Student: How does a binder grip a site crowded with acidic side chains, where much of the rest is exposed loop backbone and small hydrophobic patches? The target is a bacterial DUF4332 domain-containing protein.

Target sequence: MAKIIDIEGIGQAYVQKLTAIGIKTTNKLLKKGGTPKGREELVKETGISGDLILEWVNHADLYRIKGVAEEYSDLLEEAGVDTVPELAQRNPENLYAKLVEVNDMKKLVRQLPSQRQVADWVEQAKALPRQIHY

Starting minibinder: NLLRIVKRRRRRVKLLFRQIRYFLKKKIDSYPPGSPEYRFYTRLFERYREIRGRAFDFFQPLIARLRQ

Computed backbone of the complex, before any changes:
């Protein structure tokens, strides 16, 4: 269970605003911010723009994948995968090759995931229900 | 135009902080727990998280204001 403070890109002031309205975990952020209505309510309550909220909700979505936390979600984002449904659509071998390429260029993670781990992430993603609606 | 420029700069700052995290975590991993070097880089990592939070505190209200 990840805390919203673990989402890279949220400033400390906005972590405090979300916490004050009861959103401390990525699961709660995803549940509230996964729908357009929920995001509109978050905008009203916090003053945070809706597209920033959606960016953070995307990270919270990826955290649903066992084995994916701050470093691997950042790596996936840099490889063009923002959400669980996007991950579910990827070919595992092509995704692995892209992750290797991105990390070689950008030095994002200390240890690359294995091909087996990437395939497992894709399979988990296929089994998870969609939580982000537009 | 200005909103697009600010968003691009925020993304570049995100990438920079990801690279700093890589370096610091690699340094911490290279020393035995409890060693002076491990403690030094662990404290530096906590400072890095604080600085990262302040940097994003700068961008977030700016983006919200420019979107209006």

Tutor: It has to pair charges, satisfy backbone groups and fit the surface, here using two helices. All structures and binding outcomes we discuss are predictions from modeled complexes, not measurements.

Student: Take binder edits R18I+F56Y. R18, on helix 1, forms salt bridges with target E8, D74, E77 and E78 and touches L108. F56, on helix 2, rests on target G9.

Tutor: The pair is predicted to strengthen binding and becomes the running best. I18 gives up the bridges but still packs against target E8, D74 and L108. Y56 hydrogen-bonds to target E8, which also gains bridges from binder R21 and R52. These may compensate for the lost arginine, though neither edit is isolated.

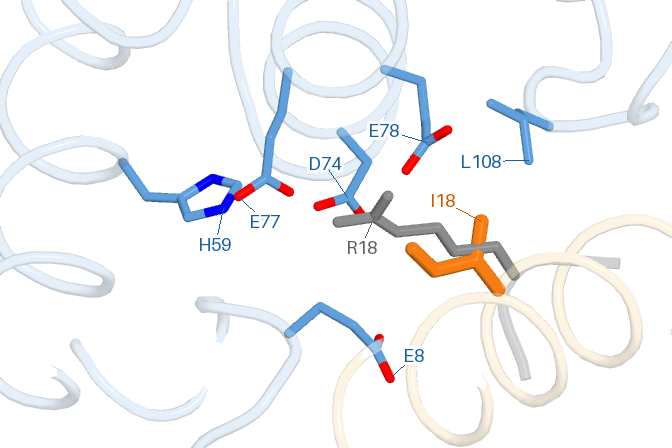
R18I beside target E8, D74 and L108, with the old side chain gray, the new orange and target residues blue. These views use one predicted model apiece and draw its polar contacts as dashes; the description keeps to bonds found in a majority of the models.

Student: What about Y22A? The tyrosine lies along the target loop from K107 to R110.

Tutor: Predicted binding is improved, so the edit is kept. Alanine touches only target L108 and V109. It may let the helix settle more comfortably, but the contacts alone don't explain the gain.

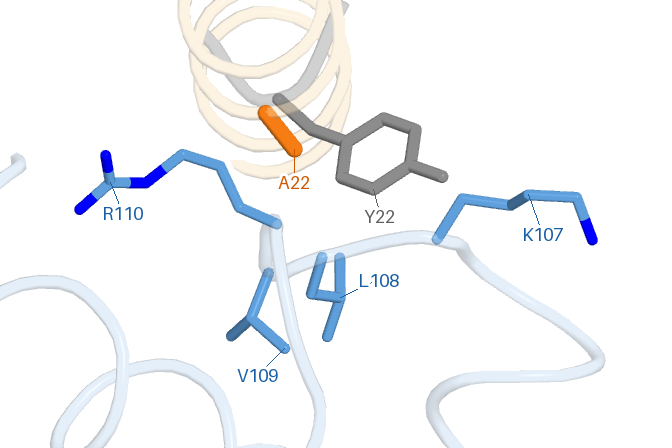
Y22A against target K107, L108, V109 and R110.

Student: And Y56H+I63V? Y56 bonds to target E8 and covers G9 and I10, while I63 grazes target S49 and L52.

Tutor: This mutant is less likely to bind, by the model. H56 keeps the hydrogen bond but packs less against target E8, and V63 makes no lasting contact. Thinner packing at either position could be responsible.

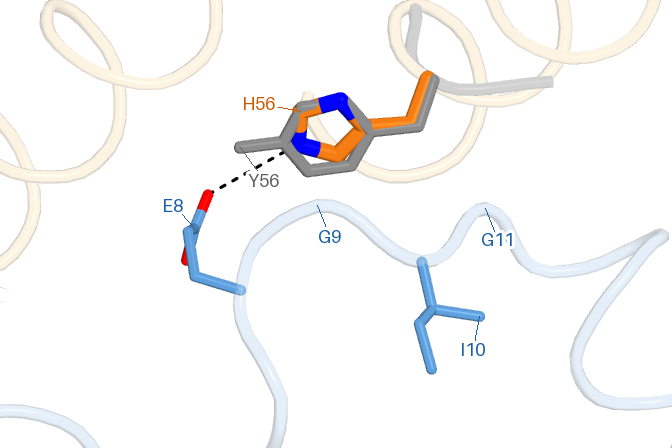
Y56H near target E8, G9, I10 and G11.

Student: Suppose A22, which touches target L108 and V109, is edited to give A22L.

Tutor: That is expected to hurt badly, and no reliable bound arrangement emerges. Since the larger tyrosine is accommodated here, leucine's branched shape may matter more than its size.

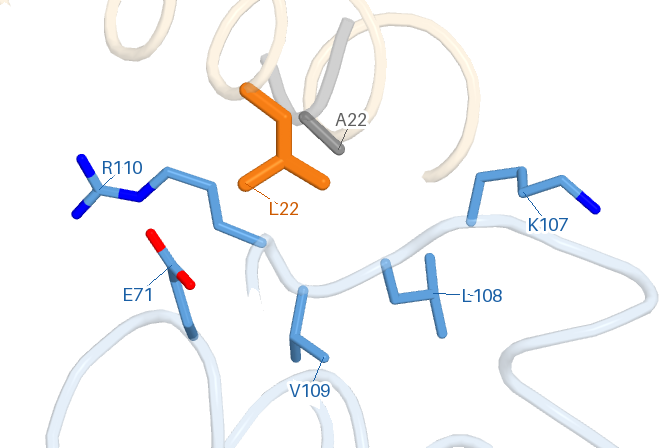
A22L beside target L108 and V109.

Student: How does I63L fare, given isoleucine's faint contact with target S49 and L52?

Tutor: Predicted binding is essentially unchanged, and I63 stays. Leucine does rest against target L52, but that contact seems to add little.

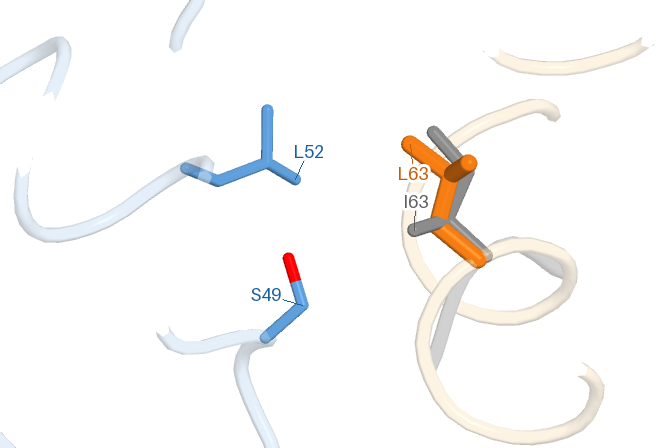
I63L near target S49 and L52.

Student: What does D57T do? The aspartate sits against target G11, Q12 and A13, hydrogen-bonding to the backbone of the latter two.

Tutor: It is predicted to weaken binding greatly. Threonine only brushes target A13, and binder Y56, Q60 and P61 each lose a contact. Aspartate probably caps the start of a target helix, where exposed backbone NH groups welcome a carboxylate, and so steadies its neighbors.

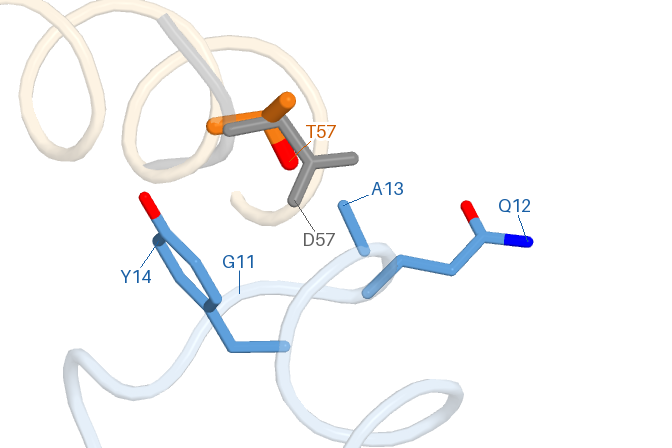
D57T at target G11, Q12, A13 and Y14.

Student: Consider L15I+I18F. In the running best, L15 touches target E78, and I18 meets target E8, D74 and L108.

Tutor: Predicted binding is sharply reduced, with no dependable placement of the binder. The ring may crowd its site, or the beta-branched I15 may suit the helix poorly.

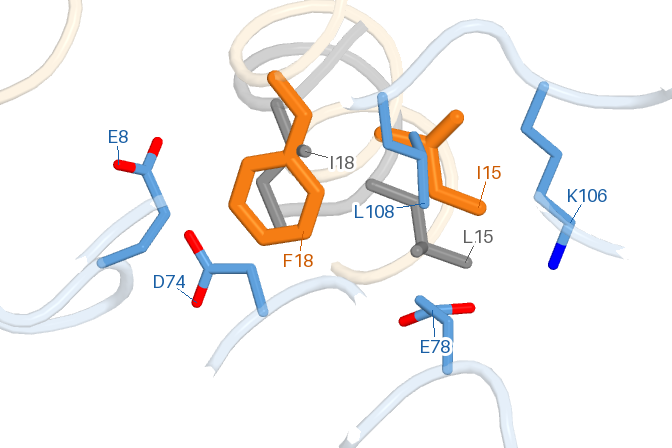
L15I+I18F among target E8, D74, E78 and L108.

Student: And Y48R, where the tyrosine just reaches target E8?

Tutor: It is expected to make little difference and isn't kept. Arginine is equally marginal there. Binder R11 and K25 gain bridges to target E77 and E71, respectively, so extra ion pairs evidently need not help.

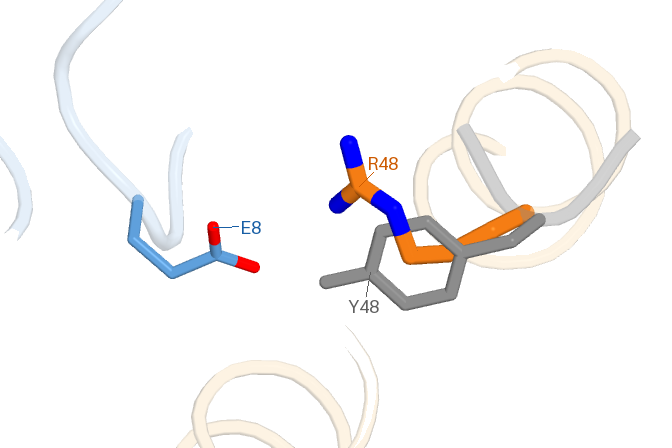
Y48R near target E8.

Student: What of A22F+D57N? A22 touches target L108 and V109, and D57 bonds to the backbone of target Q12 and A13.

Tutor: By the model, this mutant is far less likely to bind, and its position is uncertain. Asparagine lacks the charge that suits a helix cap, and phenylalanine may fit badly, but their effects can't be separated.

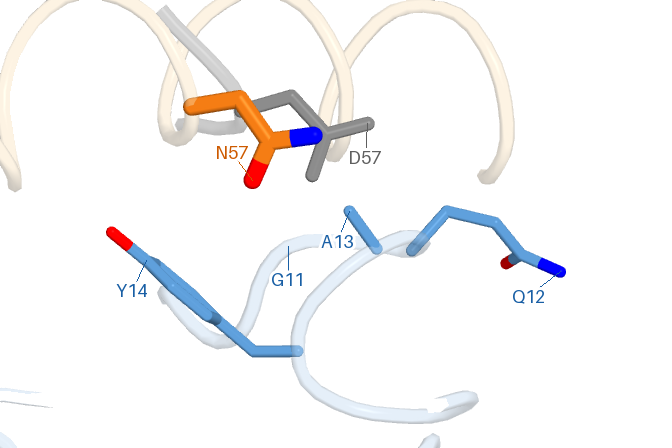
D57N beside target G11, Q12 and A13.

Student: Then R21Y+G53L. R21 bridges to target E8 and D74 and touches E70 and E71, while G53 skims target G11 and Q12.

Tutor: Together they are predicted to weaken binding severely, leaving no convincing complex. Removing a positive charge from an acidic patch is one plausible cause, and wedging leucine against the target is another.

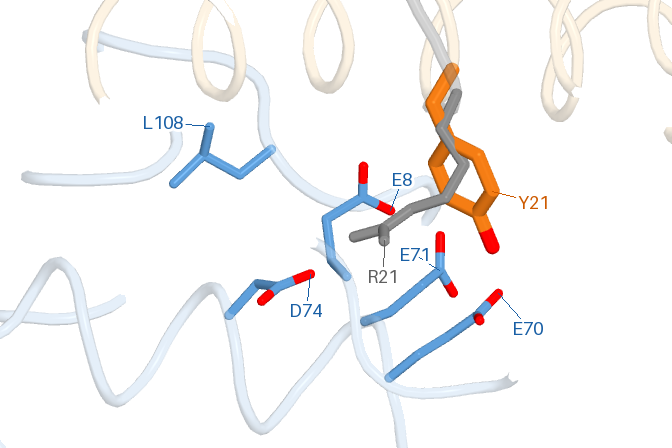
R21Y laid onto the earlier design's pose, near target E8, E70, E71 and D74.

Student: How about F17I+Y56W? F17 hardly meets target E8, whereas Y56 bonds to it and lies over target G9 and I10.

Tutor: Predicted binding is much reduced. Yet I17 packs against target E8, and W56 keeps the hydrogen bond and extends to target G11. Binder D57 loses its packing on target G11 and A13, so the bigger ring may be displacing a valuable neighbor.

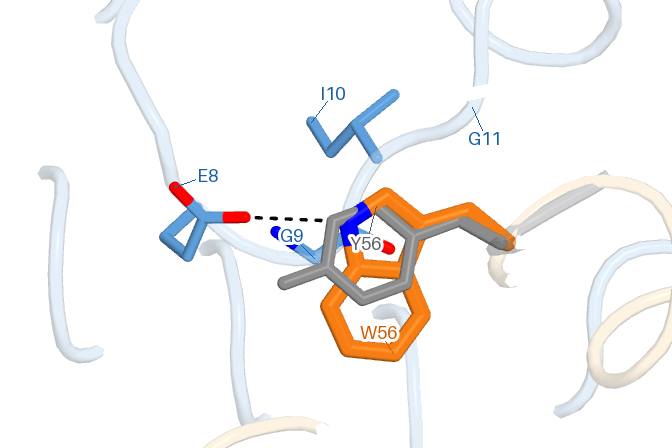
Y56W over target E8, G9, I10 and G11.

Student: What happens with R10H+D57I? R10 bonds to target G9's backbone, touches L52 and bridges to E55. D57 holds the backbone of target Q12 and A13.

Tutor: The pair is expected to hurt greatly, and the binder has no trustworthy placement. Isoleucine's side chain cannot accept hydrogen bonds, and histidine is shorter than arginine and mostly neutral, so both attachments may fail.

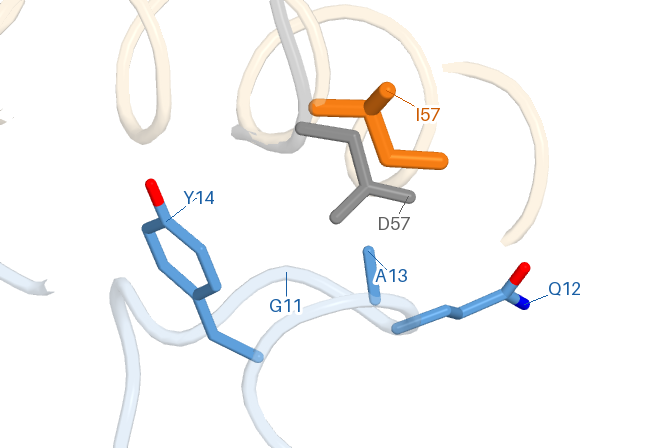
D57I laid onto the earlier design's pose, by target G11, Q12 and A13.

Student: And Q60R+R67Y? Q60 bonds to the backbone of target G9 and G11, amid I10, Y14, L52 and W56. R67 bridges to target D51.

Tutor: This mutant is much less likely to bind, by the model. R60 loses those backbone bonds and lies on target A13 and Y14, near the like-charged K17. Y67 touches target S49 and hydrogen-bonds to D51. Losing glutamine's snug fit looks the likelier cause.

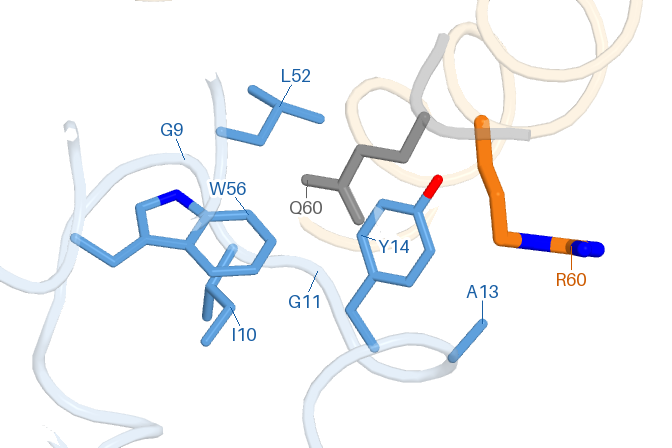
Q60R among target G9, G11, Y14, L52 and W56.

Student: What about K25E? The lysine bridges to target E70 but also lies against the positive target R110.

Tutor: Predicted binding is strongly reduced. Glutamate still touches target R110, but loses the bridge and approaches target E71. The acidic surroundings apparently outweigh one nearby arginine.

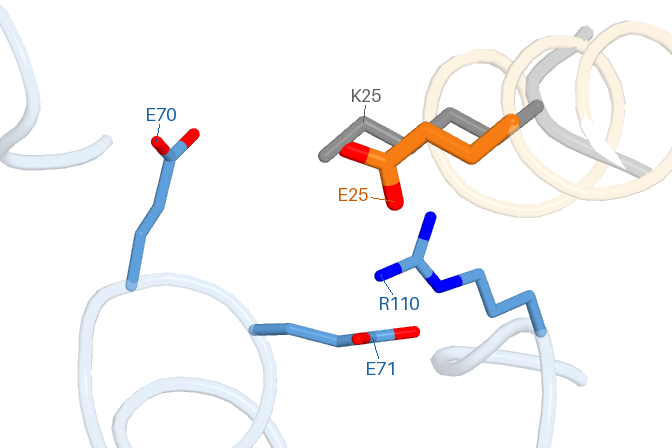
K25E near target E70, E71 and R110.

Student: Take G53S+R67E. G53 lightly contacts target G11 and Q12, and R67 pairs with target D51.

Tutor: These edits are predicted to strengthen binding, and both join the running best. S53 hydrogen-bonds to target Q12's backbone and E67 to target S49. The new bonds may outweigh E67's closeness to the negative target D51 and binder R10's lost bond to target G9. Neither edit can be credited alone.

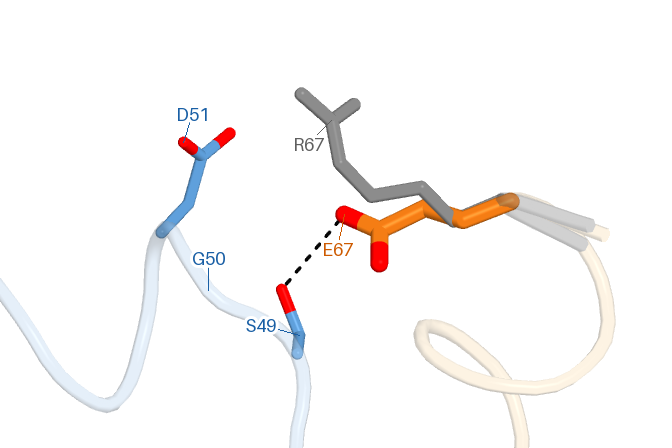
R67E beside target S49, G50 and D51.

Student: How does K14T+I63N compare? K14 bridges to target E55 and E77, bonds to H59 and touches E8. I63 grazes target S49.

Tutor: It is expected to hurt considerably, with no well-defined complex. Losing lysine's network is the likelier reason, since short, neutral threonine cannot reproduce it, though N63 may contribute.

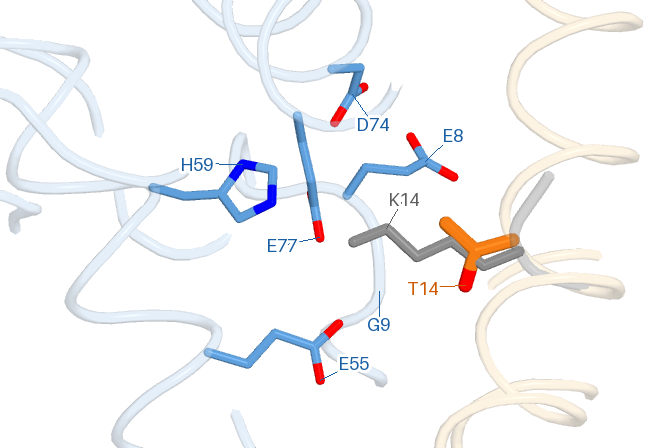
K14T among target E8, E55, H59 and E77.

Student: And T42Q, at a helix 2 position with no persistent target contact?

Tutor: Predicted binding is about the same, so T42 stays. Glutamine doesn't engage the target either, which presumably explains it.

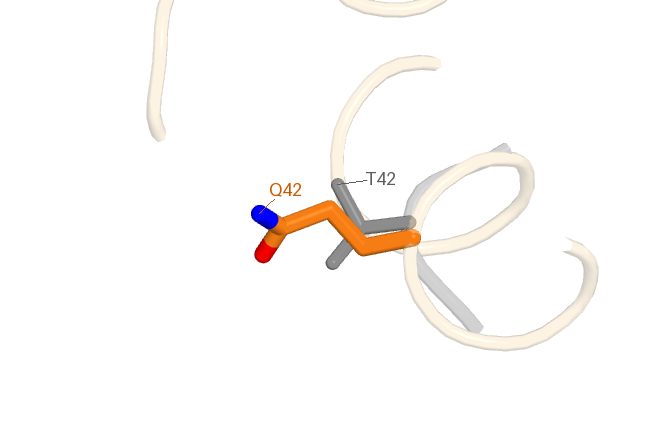
T42Q, with no target residue close enough to draw.

Student: What does R21Y+Q60Y do? R21 bridges to target E8 and D74 and touches E70. Q60 bonds to the backbone of target G9 and G11 and rests against Y14, L52 and W56.

Tutor: It is predicted to weaken binding greatly, and the binder can't be placed reliably. Tyrosine cannot keep the salt bridges at 21 and may be too bulky to replace glutamine's backbone bonds at 60. Either edit could be responsible.

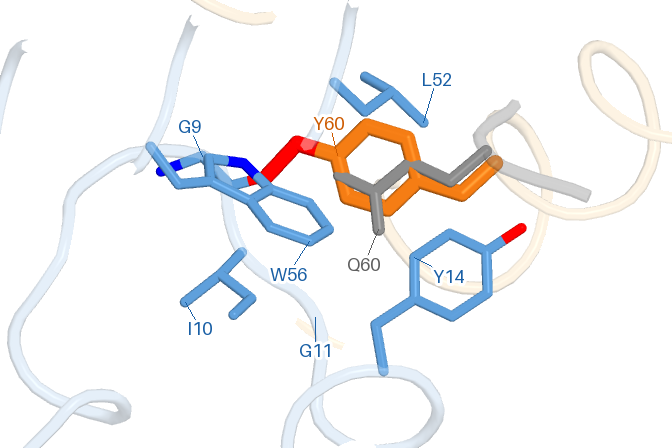
Q60Y among target G9, G11, Y14, L52 and W56.

Student: Which design comes out best overall?

Tutor: The one carrying R18I+Y22A+G53S+F56Y+R67E. Its predicted binding is greatly improved over the start, and its interface is modeled with confidence.

Final sequence: NLLRIVKRRRRRVKLLFIQIRAFLKKKIDSYPPGSPEYRFYTRLFERYREIRSRAYDFFQPLIARLEQ

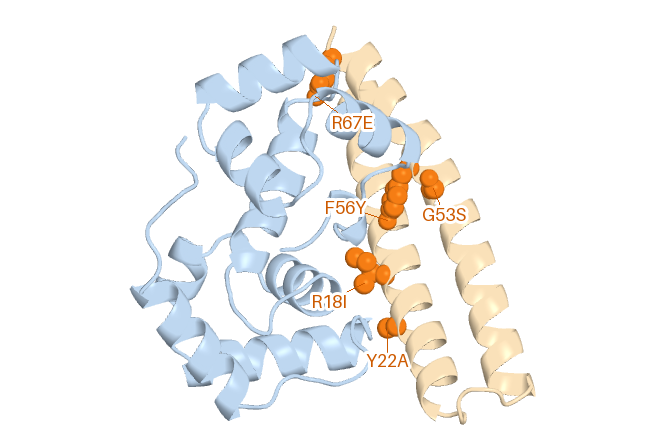
The final complex, with the target pale blue, the binder pale orange and side chains that differ from the start as orange spheres.

Student: So what does this target want from a binder?

Tutor: On binder helix 1, the predictions favor long, positive side chains facing the target's acids: K7, R10, K14, R21 and K25, though only K25 is tested alone. Alongside them, the best design uses nonpolar I18 and small A22 against target L108.

On binder helix 2, they favor well-fitted hydrogen bonders: S53, D57 and Q60 for the target backbone from G9 to A13, Y56 for target E8, and perhaps E67 for target S49. The evidence is clearest for D57, since the others change only in pairs.

They argue against replacing that aspartate, reversing the charge at binder position 25 or placing leucine at 22, and more tentatively against rings at 18 and 21 or extra bulk at 53, 56 and 60. The single edits at 42, 48 and 63, which contact the target faintly or not at all, leave predicted binding about where it is.